Engineer: What surface does this nanobody have to cover?

Analyst: A patch on zebrafish Band 4.1-like protein 4 (epb41l4a), where strands lie beside a helix and charged side chains mix with hydrophobic ones. All structures and binding effects here are computed from modelled interfaces, not measured.

Engineer: The target is: FYCEVLLLDESKLILTTQQQGIKKSTRGSVVLDYVFSHVNLAETEYFGVRYCDRSHQTFWLDPSKTLAEHKDLIATGPPYTLYFGVKFYAEDPGKLKEEITRYQFFLQVKQDVLQGRLPCAFNISAQLAALAIQSELGDYDPYKHTAGYVSEYRFVPDQKEDLEDSIEQIHKTLLGQVPAEAENNYLAIAKTLEMYGVDLHPVFGEKQAEYFLGLTPVGVVVYKNKTQVGKYFWPRITKVYFKETQFELRVLGRDCNETSFFFDAASKTACKNLWKCCVEHHTFFRMPE

The starting binder is: ELQLVESGGGLVQAGGSLTVSCAASGFTFSYYAMGWSRQAPGKERELVAGITSGGYTYYADTVKGRFTISRDNAKNTLYLQMNSLKPEDTAMYYCAAGDEGTYTIHPDEYDYWGQGTQVTVSG

The two are predicted to dock like this:
């Protein structure tokens, strides 16, 4: 067994039979514990380890199953590639108890912005990138930070010179912010963005209309053409069910009547994964509003 | 033929503990969501606890922190550990099984039921 776990700081943790005794019969929880120990996390409930199948679908490693029971993972290797990340996004990451937990959230959200999963307007992109630069480089120093220094770094998918100029100007205003403070300020802004903590799953409605279901810290959001067309808070969700490719979400209305919404996933595997992720979110985020 | 047989009920003093069990046969146990419901005299059945085929658990508010549901897929057995029992917990306790992937707060949406085991809490 040979596995690379990609961490959020772009480093790798190598796990092998020879060094850790990890075999296909090893439970996912053992792999998770190695990763959590390596990054020194105590608040582990927010985090997981993902893998991609040959069809580019992503799955969370199940701590209760053996590695062999993850058939879509096993089919990809050896070697295997796993991705450490935030599974459940805290609604307010500033309330996380430990700085190391907030740091890992910062790294995850920075990656989300860079990969385009967390869209930001120009002014927000500049503010976030300036806070990221402040965390990495410290205070602006005209001796060290010569013309064009921002261009050495990537913060957003389409990073043009006008954005980089704005980032530099904001960086100059952040004097005295220590790395942990800048990272917390980054998260305070990012948590207010519409797509913060949203796990998107493609589905089809009536007449094969394309939608996305977003699993979020507050509930399930239905998207059509990048627009929210429905939002159902976790406390109002009374049933989550699937059979074959059909997914059912039942919600309790303010009138105490229940309504079921039906969607089709692209495959049985995608449907089961959507269901599993939805149940996991419901269990974690049981709070109203 | 699918069968669910509950056992372990009995008389217990308030504040005490009891474990009830459900032996399952006639189907592939690991593919089914399992649950416990109860019916007190003169009341409707209510879901007490559930566990999906993937191991995710759910509890009624009235038993959270006191009851623990678990399953042993190797022995085809469902358990309910009941601690800090109250007279209000007196009821007939039923084992239930539903389709794979069922996650519901409604006990009547389970397909199969046992005969029940009586739990009586005195004092």
């Amino acid at each position: 067994f040979y596995c690379e776990v990609l961490l959020l700081d772009e480093s790798k943790l190598i796990l092998t039979t020879q060094q850790q005794g990890i075999k296909k019969s090893t439970r996912g929880s053992v792999v998770l514990d190695y990763v959590f120990s390596h990054v020194n996390l105590a608040e582990t409930e927010y985090f997981g380890v993902r893998y991609c199948d040959r069809s580019h679908q992503t799955f969370w490693l199940d701590p209760s199953k053996t590695l062999a029971e993850h058939k879509d993972l096993i089919a990809t290797g050896p070697p295997y590639t796993l991705y450490f990340g935030v599974k459940f996004y805290a609604e307010d990451p500033g309330k996380l108890k430990e700085e190391i937990t907030r740091y890992q959230f910062f790294l995850q959200v920075k990656q989300d912005v860079l990969q385009g999963r967390l869209p930001c307007a120009f002014n927000i992109s500049a503010q976030l990138a300036a806070l990221a630069i402040q965390s990495e480089l410290g205070d602006y120093d005209p001796y060290k930070h010569t013309a064009g220094y921002v261009s050495e770094y990537r913060f957003v998918p389409d990073q043009k010179e006008d954005l980089e100029d704005s980032i530099e100007q904001i960086h100059k205003t952040l004097l005295g912010q220590v790395p942990a403070e800048a990272e917390n300020n980054y998260l305070a802004i990012a948590k207010t963005l519409e797509m913060y903590g949203v796990d998107l799953h493609p589905v089809f409605g009536e007449k094969q209309a394309e939608y996305f279901l977003g699993l979020t810290p507050v509930g399930v959001v239905v998207y059509k053409n990048k627009t929210q067309v429905g939002k159902y808070f976790w406390p109002r969700i009374t049933k989550v069910y699937f059979k074959e490719t059909q997914f059912e979400l039942r919600v309790l209305g303010r009138d105490c009547n229940e309504t079921s919404f039906f969607f089709d996933a692209a495959s049985k595997t995608a449907c089961k994964n959507l269901w599993k992720c939805c149940v996991e979110h419901h269990t974690f985020f049981r709070m109203p509003e | 033929e699918l069968q669910l047989v509950e056992s372990g009920g009995g008389l217990v003093q308030a504040g005490g503990s009891l474990t009830v069990s459900c032996a399952a046969s006639g189907f592939t146990f690991s593919y089914y969501a399992m649950g416990w419901s109860r019916q007190a005299p003169g009341k409707e059945r209510e879901l007490v606890a559930g566990i999906t085929s993937g191991g995710y658990t759910y509890y009624a508010d009235t038993v959270k922190g006191r009851f623990t549901i678990s399953r042993d897929n190797a022995k085809n057995t469902l358990y309910l550990q009941m601690n800090s029992l109250k007279p209000e917990d007196t009821a007939m306790y039923y084992c239930a099984a539903g389709d794979e992937g069922t996650y519901t707060i409604h006990p009547d949406e389970y397909d199969y039921w046992g005969q029940g085991t009586q739990v009586t809490v005195s004092g």

Numbering is sequential along each chain, with no antibody scheme. What does Tyr56Arg do in the binder's CDR2?

Analyst: The start has no reliable placement, so Tyr56 has no assignable contacts. With arginine, the modelled interaction is just as poor and the placement still uncertain. The start stays.

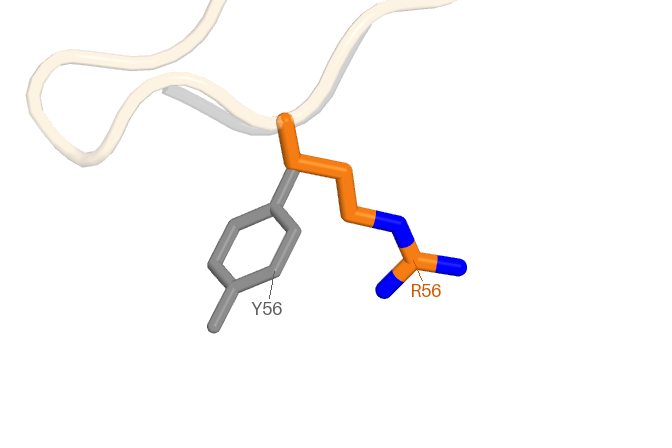
Tyr56Arg, with the old binder overlaid on the new pose: old side chains are gray, new ones orange and target residues blue, though none is near enough here. Here and below, any dashes link polar atoms that lie close in one sampled model; only those that persist from model to model count as bonds in the text.

Engineer: And Tyr31Asp in CDR1 with Tyr56Trp?

Analyst: From that same unsettled start, the modelled interaction gets far stronger, and both are kept. Trp56 lies against the target helix at Val279, Glu280 and Thr283, hydrogen-bonding to Glu280, while Asp31 makes no consistent contact. The ring may anchor CDR2, but the substitutions' effects can't be separated.

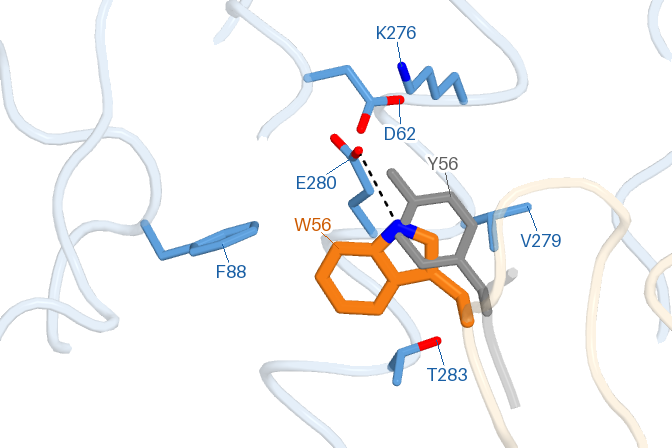
Tyr56Trp beside target Val279, Glu280 and Thr283.

Engineer: In CDR3, what about Asp99Tyr with His106Arg?

Analyst: Asp99 hydrogen-bonds to target Tyr241, and His106 to target Glu258. The modelled interaction becomes far weaker, so both are dropped. Tyr99 only grazes Tyr241. Arg106 forms a salt bridge with Glu258 but approaches target Arg250, and binder Thr104 and Glu109 lose their hold on target Lys239. Repulsion and lost hydrogen bonding may both contribute.

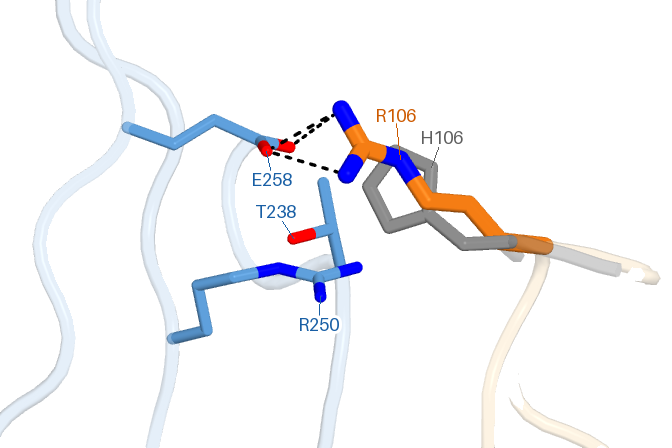
His106Arg with target Thr238, Arg250 and Glu258.

Engineer: Gly54Arg with Trp56Tyr?

Analyst: Gly54 brushes target Ser64, and Trp56 rests on the helix. This trial gives a far weaker modelled interaction and is discarded. Neither new residue keeps a stable contact, perhaps because nearby target lysines repel the arginine.

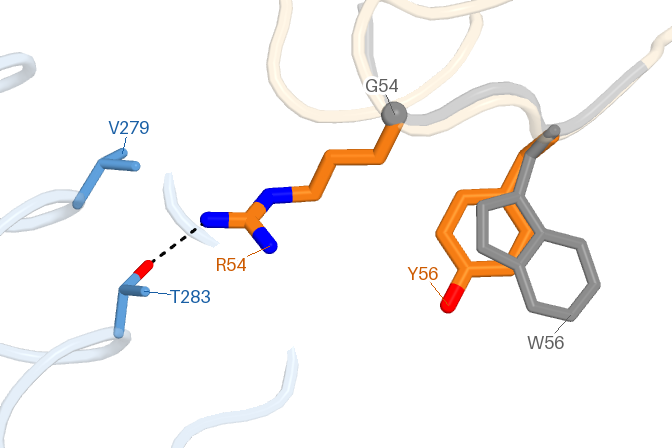
Trp56Tyr and Gly54Arg near target Val279 and Thr283, with the old binder overlaid on the new pose.

Engineer: What if Gly54Ser accompanies Trp56Tyr?

Analyst: With the same old contacts at stake, the modelled interaction gets slightly stronger, making this the best design so far. Ser54 skims target Lys276, and Tyr56 reproduces tryptophan's packing and its hydrogen bond to Glu280. Tyrosine evidently fits, which implicates Arg54 in the previous trial.

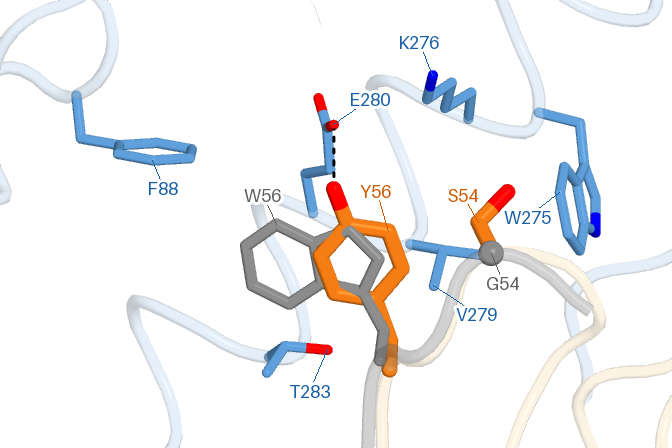
Trp56Tyr and Gly54Ser with target Lys276, Val279, Glu280 and Thr283.

Engineer: How does Thr102Tyr with His106Arg fare?

Analyst: Thr102 lightly touches target Val240, Tyr241 and Trp275, while His106 bonds to Glu258. The modelled interaction is far weaker, and neither is kept. Tyr102 leans on Tyr241, Arg106 again meets both Glu258 and Arg250, and binder Gly101 loses its backbone hydrogen bond to target Phe242. Arginine is a recurring suspect, though never tried alone.

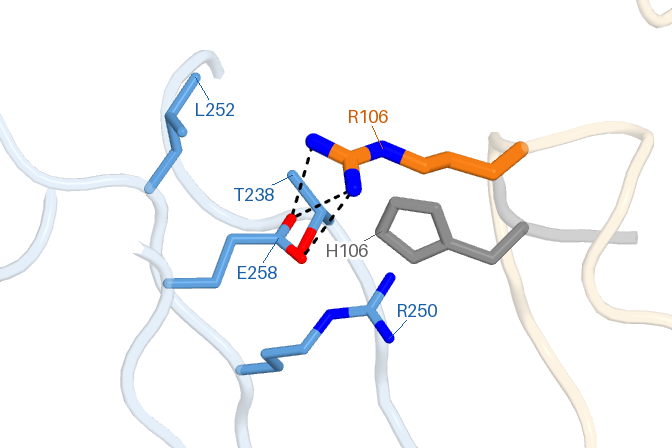
His106Arg among target Thr238, Arg250, Leu252 and Glu258.

Engineer: Gly50Ala in CDR2 with Asp108Glu in CDR3?

Analyst: Neither old residue engages the target. The modelled interaction hardly changes, so the pair is left out. The replacements also lack lasting contacts, which probably explains it.

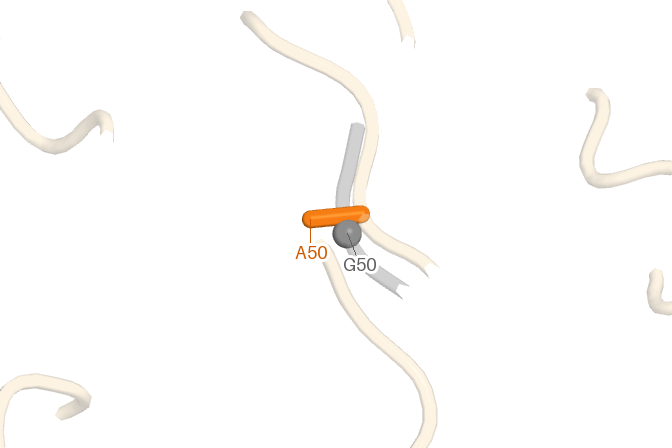
Gly50Ala, with no target residue close enough to draw.

Engineer: Ser54Gly with Asp108Glu?

Analyst: Ser54 has only its glancing contact with Lys276, and Asp108 has none. The modelled interaction stays about level, and serine remains. Neither Gly54 nor Glu108 holds the target, suggesting that serine's touch adds little.

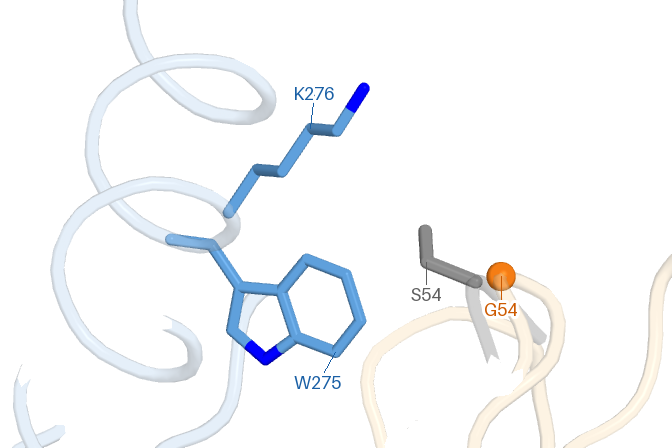
Ser54Gly near target Trp275 and Lys276.

Engineer: What about Glu100Tyr alone, in CDR3?

Analyst: Glu100 lies against target Phe242 and forms a salt bridge with target Lys272. The substitution weakens the modelled interaction and is dropped. Tyr100 packs against Phe242, Lys272 and Trp275, but that apparently can't replace the charge pair.

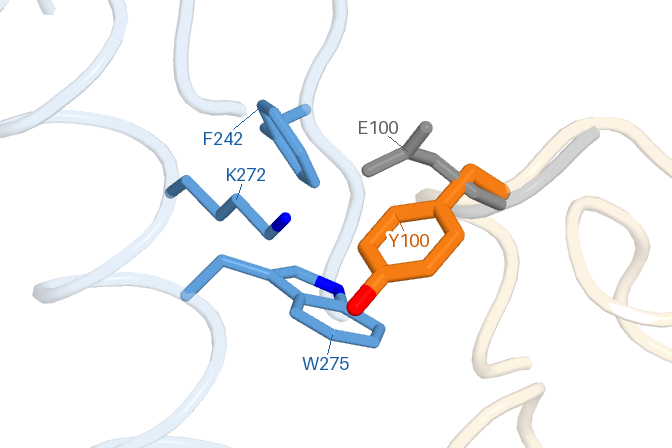
Glu100Tyr with target Phe242, Lys272 and Trp275.

Engineer: And Ser54Glu with Asp108Glu?

Analyst: Again, Ser54 skims Lys276 and Asp108 has no partner. The modelled interaction gets stronger, and both carry forward. Glu54 forms salt bridges with target Lys65, Lys272 and Lys276 and rests on Trp275, seemingly outweighing repulsion from target Asp62. Glu108 makes no contact and brings no gain alongside Gly54, so the credit points to Glu54.

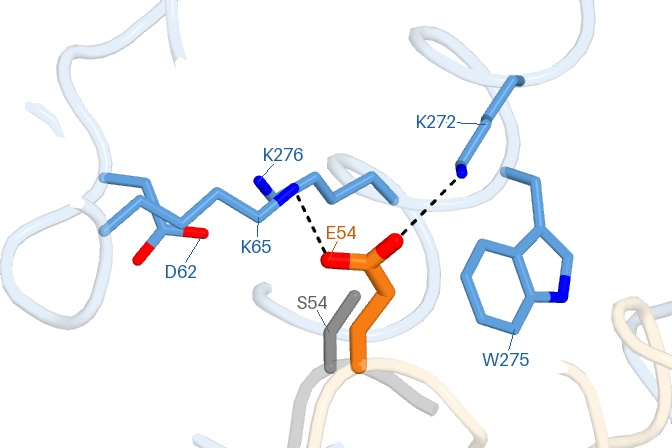
Ser54Glu among target Asp62, Lys65, Lys272, Trp275 and Lys276.

Engineer: Gly50Leu and Tyr56Ala, plus Lys64Ser in the framework?

Analyst: Gly50 has no partner, Tyr56 holds the helix, and Lys64 touches target Pro288 near the like-charged Arg286. The modelled interaction is about the same, and none is adopted. Leu50 makes no contact, while Ala56 and Ser64 only graze the target. Binder Tyr58 gains packing on target His282 and a hydrogen bond to Arg286, possibly offsetting the lost ring.

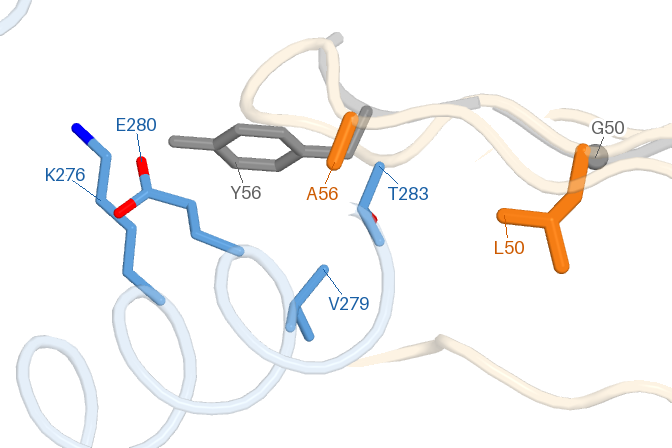
Tyr56Ala and Gly50Leu with target Lys276, Val279, Glu280 and Thr283.

Engineer: Gly50Thr with Tyr58Trp, both in CDR2?

Analyst: Neither position touches the target consistently in the best design so far. A slightly stronger modelled interaction results, and both are kept. The new residues lack steady contacts too. Binder Glu54 gains packing against Lys272, but the contacts don't clearly explain the improvement.

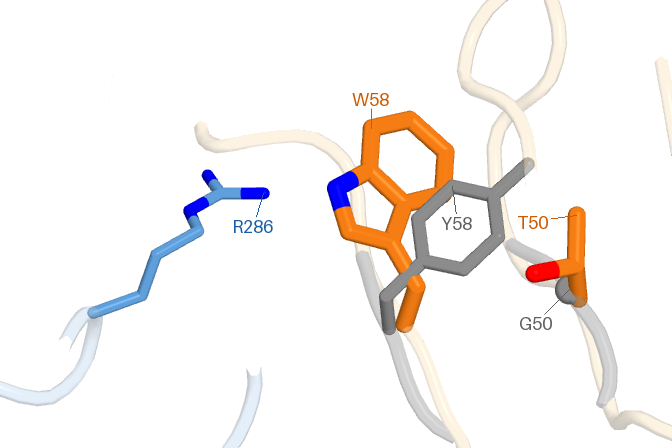
Tyr58Trp and Gly50Thr with target Arg286.

Engineer: Thr50Gly with Lys64Ser?

Analyst: Neither old residue now has a stable contact. The modelled interaction gets slightly weaker, so Thr50 and Lys64 stay. Their replacements don't engage the target either. Glu54 loses packing on Lys272 and Trp275, which may outweigh binder Trp58's new contacts with target Thr238 and His282.

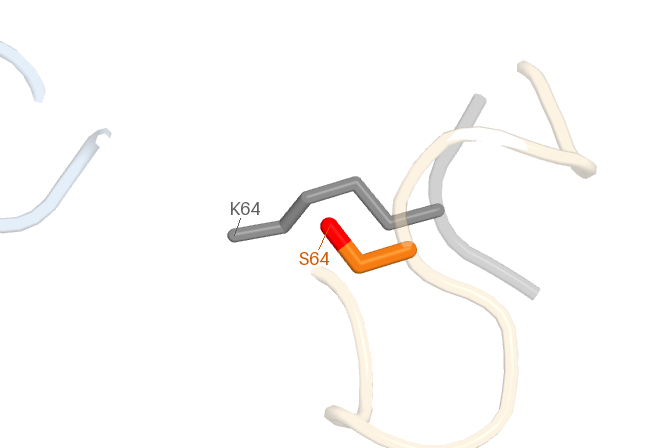
Lys64Ser, with no target residue within drawing range.

Engineer: Thr50Met alone?

Analyst: Thr50 has no target partner, and replacing it leaves the modelled interaction essentially unchanged, so it stays. Met50 finds no partner either. Binder Thr57 and Trp58 pick up contacts with Arg286, apparently to little net effect.

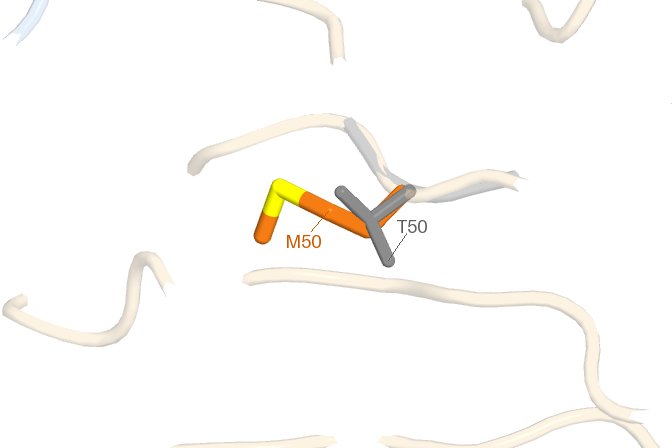
Thr50Met, with no target residue near enough to show.

Engineer: His106Asn?

Analyst: His106 packs against Glu258 and hydrogen-bonds to it. The modelled interaction holds roughly steady, and histidine is retained. Asn106 merely brushes target Thr238, Arg250 and Glu258. The bond therefore seems dispensable, and its loss is unlikely to explain the Arg106 trials.

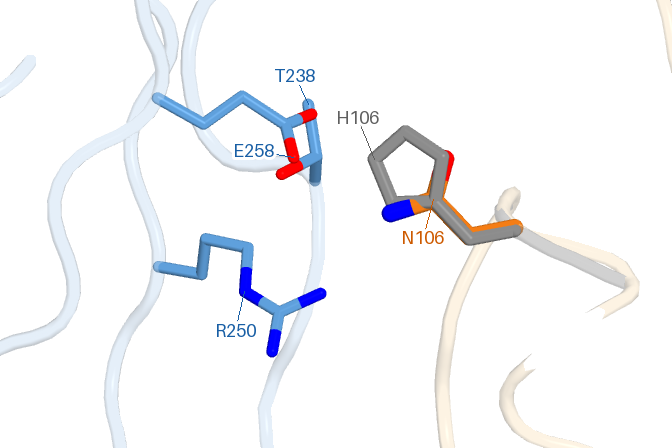
His106Asn with target Thr238, Arg250 and Glu258.

Engineer: Gly55Arg, Tyr56Ser and Lys64Glu?

Analyst: Gly55 in CDR2 and Lys64 have no regular partners, while Tyr56 spans target Trp275, Lys276, Val279 and Glu280. There is little change in the modelled interaction, and none carries forward. Arg55 grazes target Ser64, Ser56 scarcely reaches the helix, and Glu64 rests on Pro288. New salt bridges, from binder Asp61 to target Arg286 and binder Asp99 to target Lys243, may compensate for the ring.

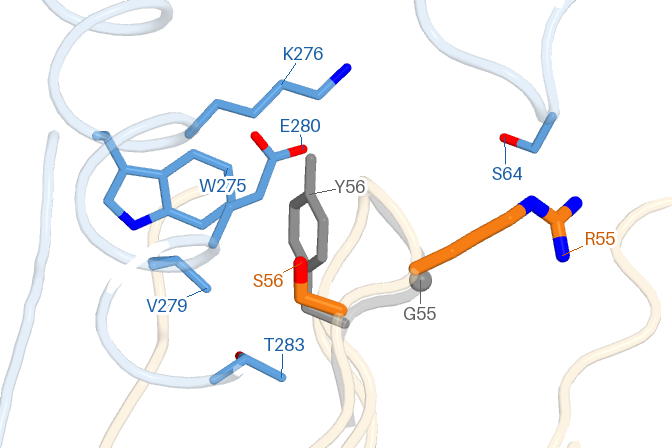
Tyr56Ser and Gly55Arg with target Ser64, Trp275, Lys276, Val279, Glu280 and Thr283.

Engineer: Which design comes out best overall?

Analyst: The one carrying Tyr31Asp, Gly50Thr, Gly54Glu, Tyr58Trp and Asp108Glu. Its interface is confidently predicted, and its modelled interaction is far stronger than the start's. Its sequence is: ELQLVESGGGLVQAGGSLTVSCAASGFTFSDYAMGWSRQAPGKERELVATITSEGYTWYADTVKGRFTISRDNAKNTLYLQMNSLKPEDTAMYYCAAGDEGTYTIHPEEYDYWGQGTQVTVSG

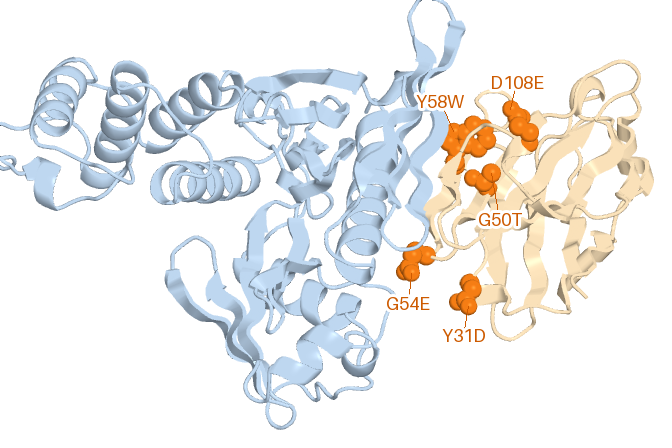
The whole final complex, target pale blue and binder pale orange, with side chains that differ from the start as orange spheres.

Engineer: So what does this target want from a binder?

Analyst: The predictions favor a CDR3 running along the target's strand, with binder Gly101, Tyr103 and Ile105 pairing backbones with target Phe242, Val240 and Thr238. Acidic side chains flank that stretch: Asp99 bonds to target Tyr241, Glu100 pairs with target Lys272, and Glu109 with target Lys239 and Arg250. Of these, only Glu100 is probed alone.

In CDR2, they favor glutamate at 54, facing the target's lysines. An aromatic ring at 56 suits the helix, though small residues are tolerated alongside other substitutions. Position 50 is permissive, and 106 accepts histidine or asparagine. The predictions disfavor arginine at 54, trading Glu100's charge for a ring and, less certainly, arginine at 106 or tyrosine at 99 or 102.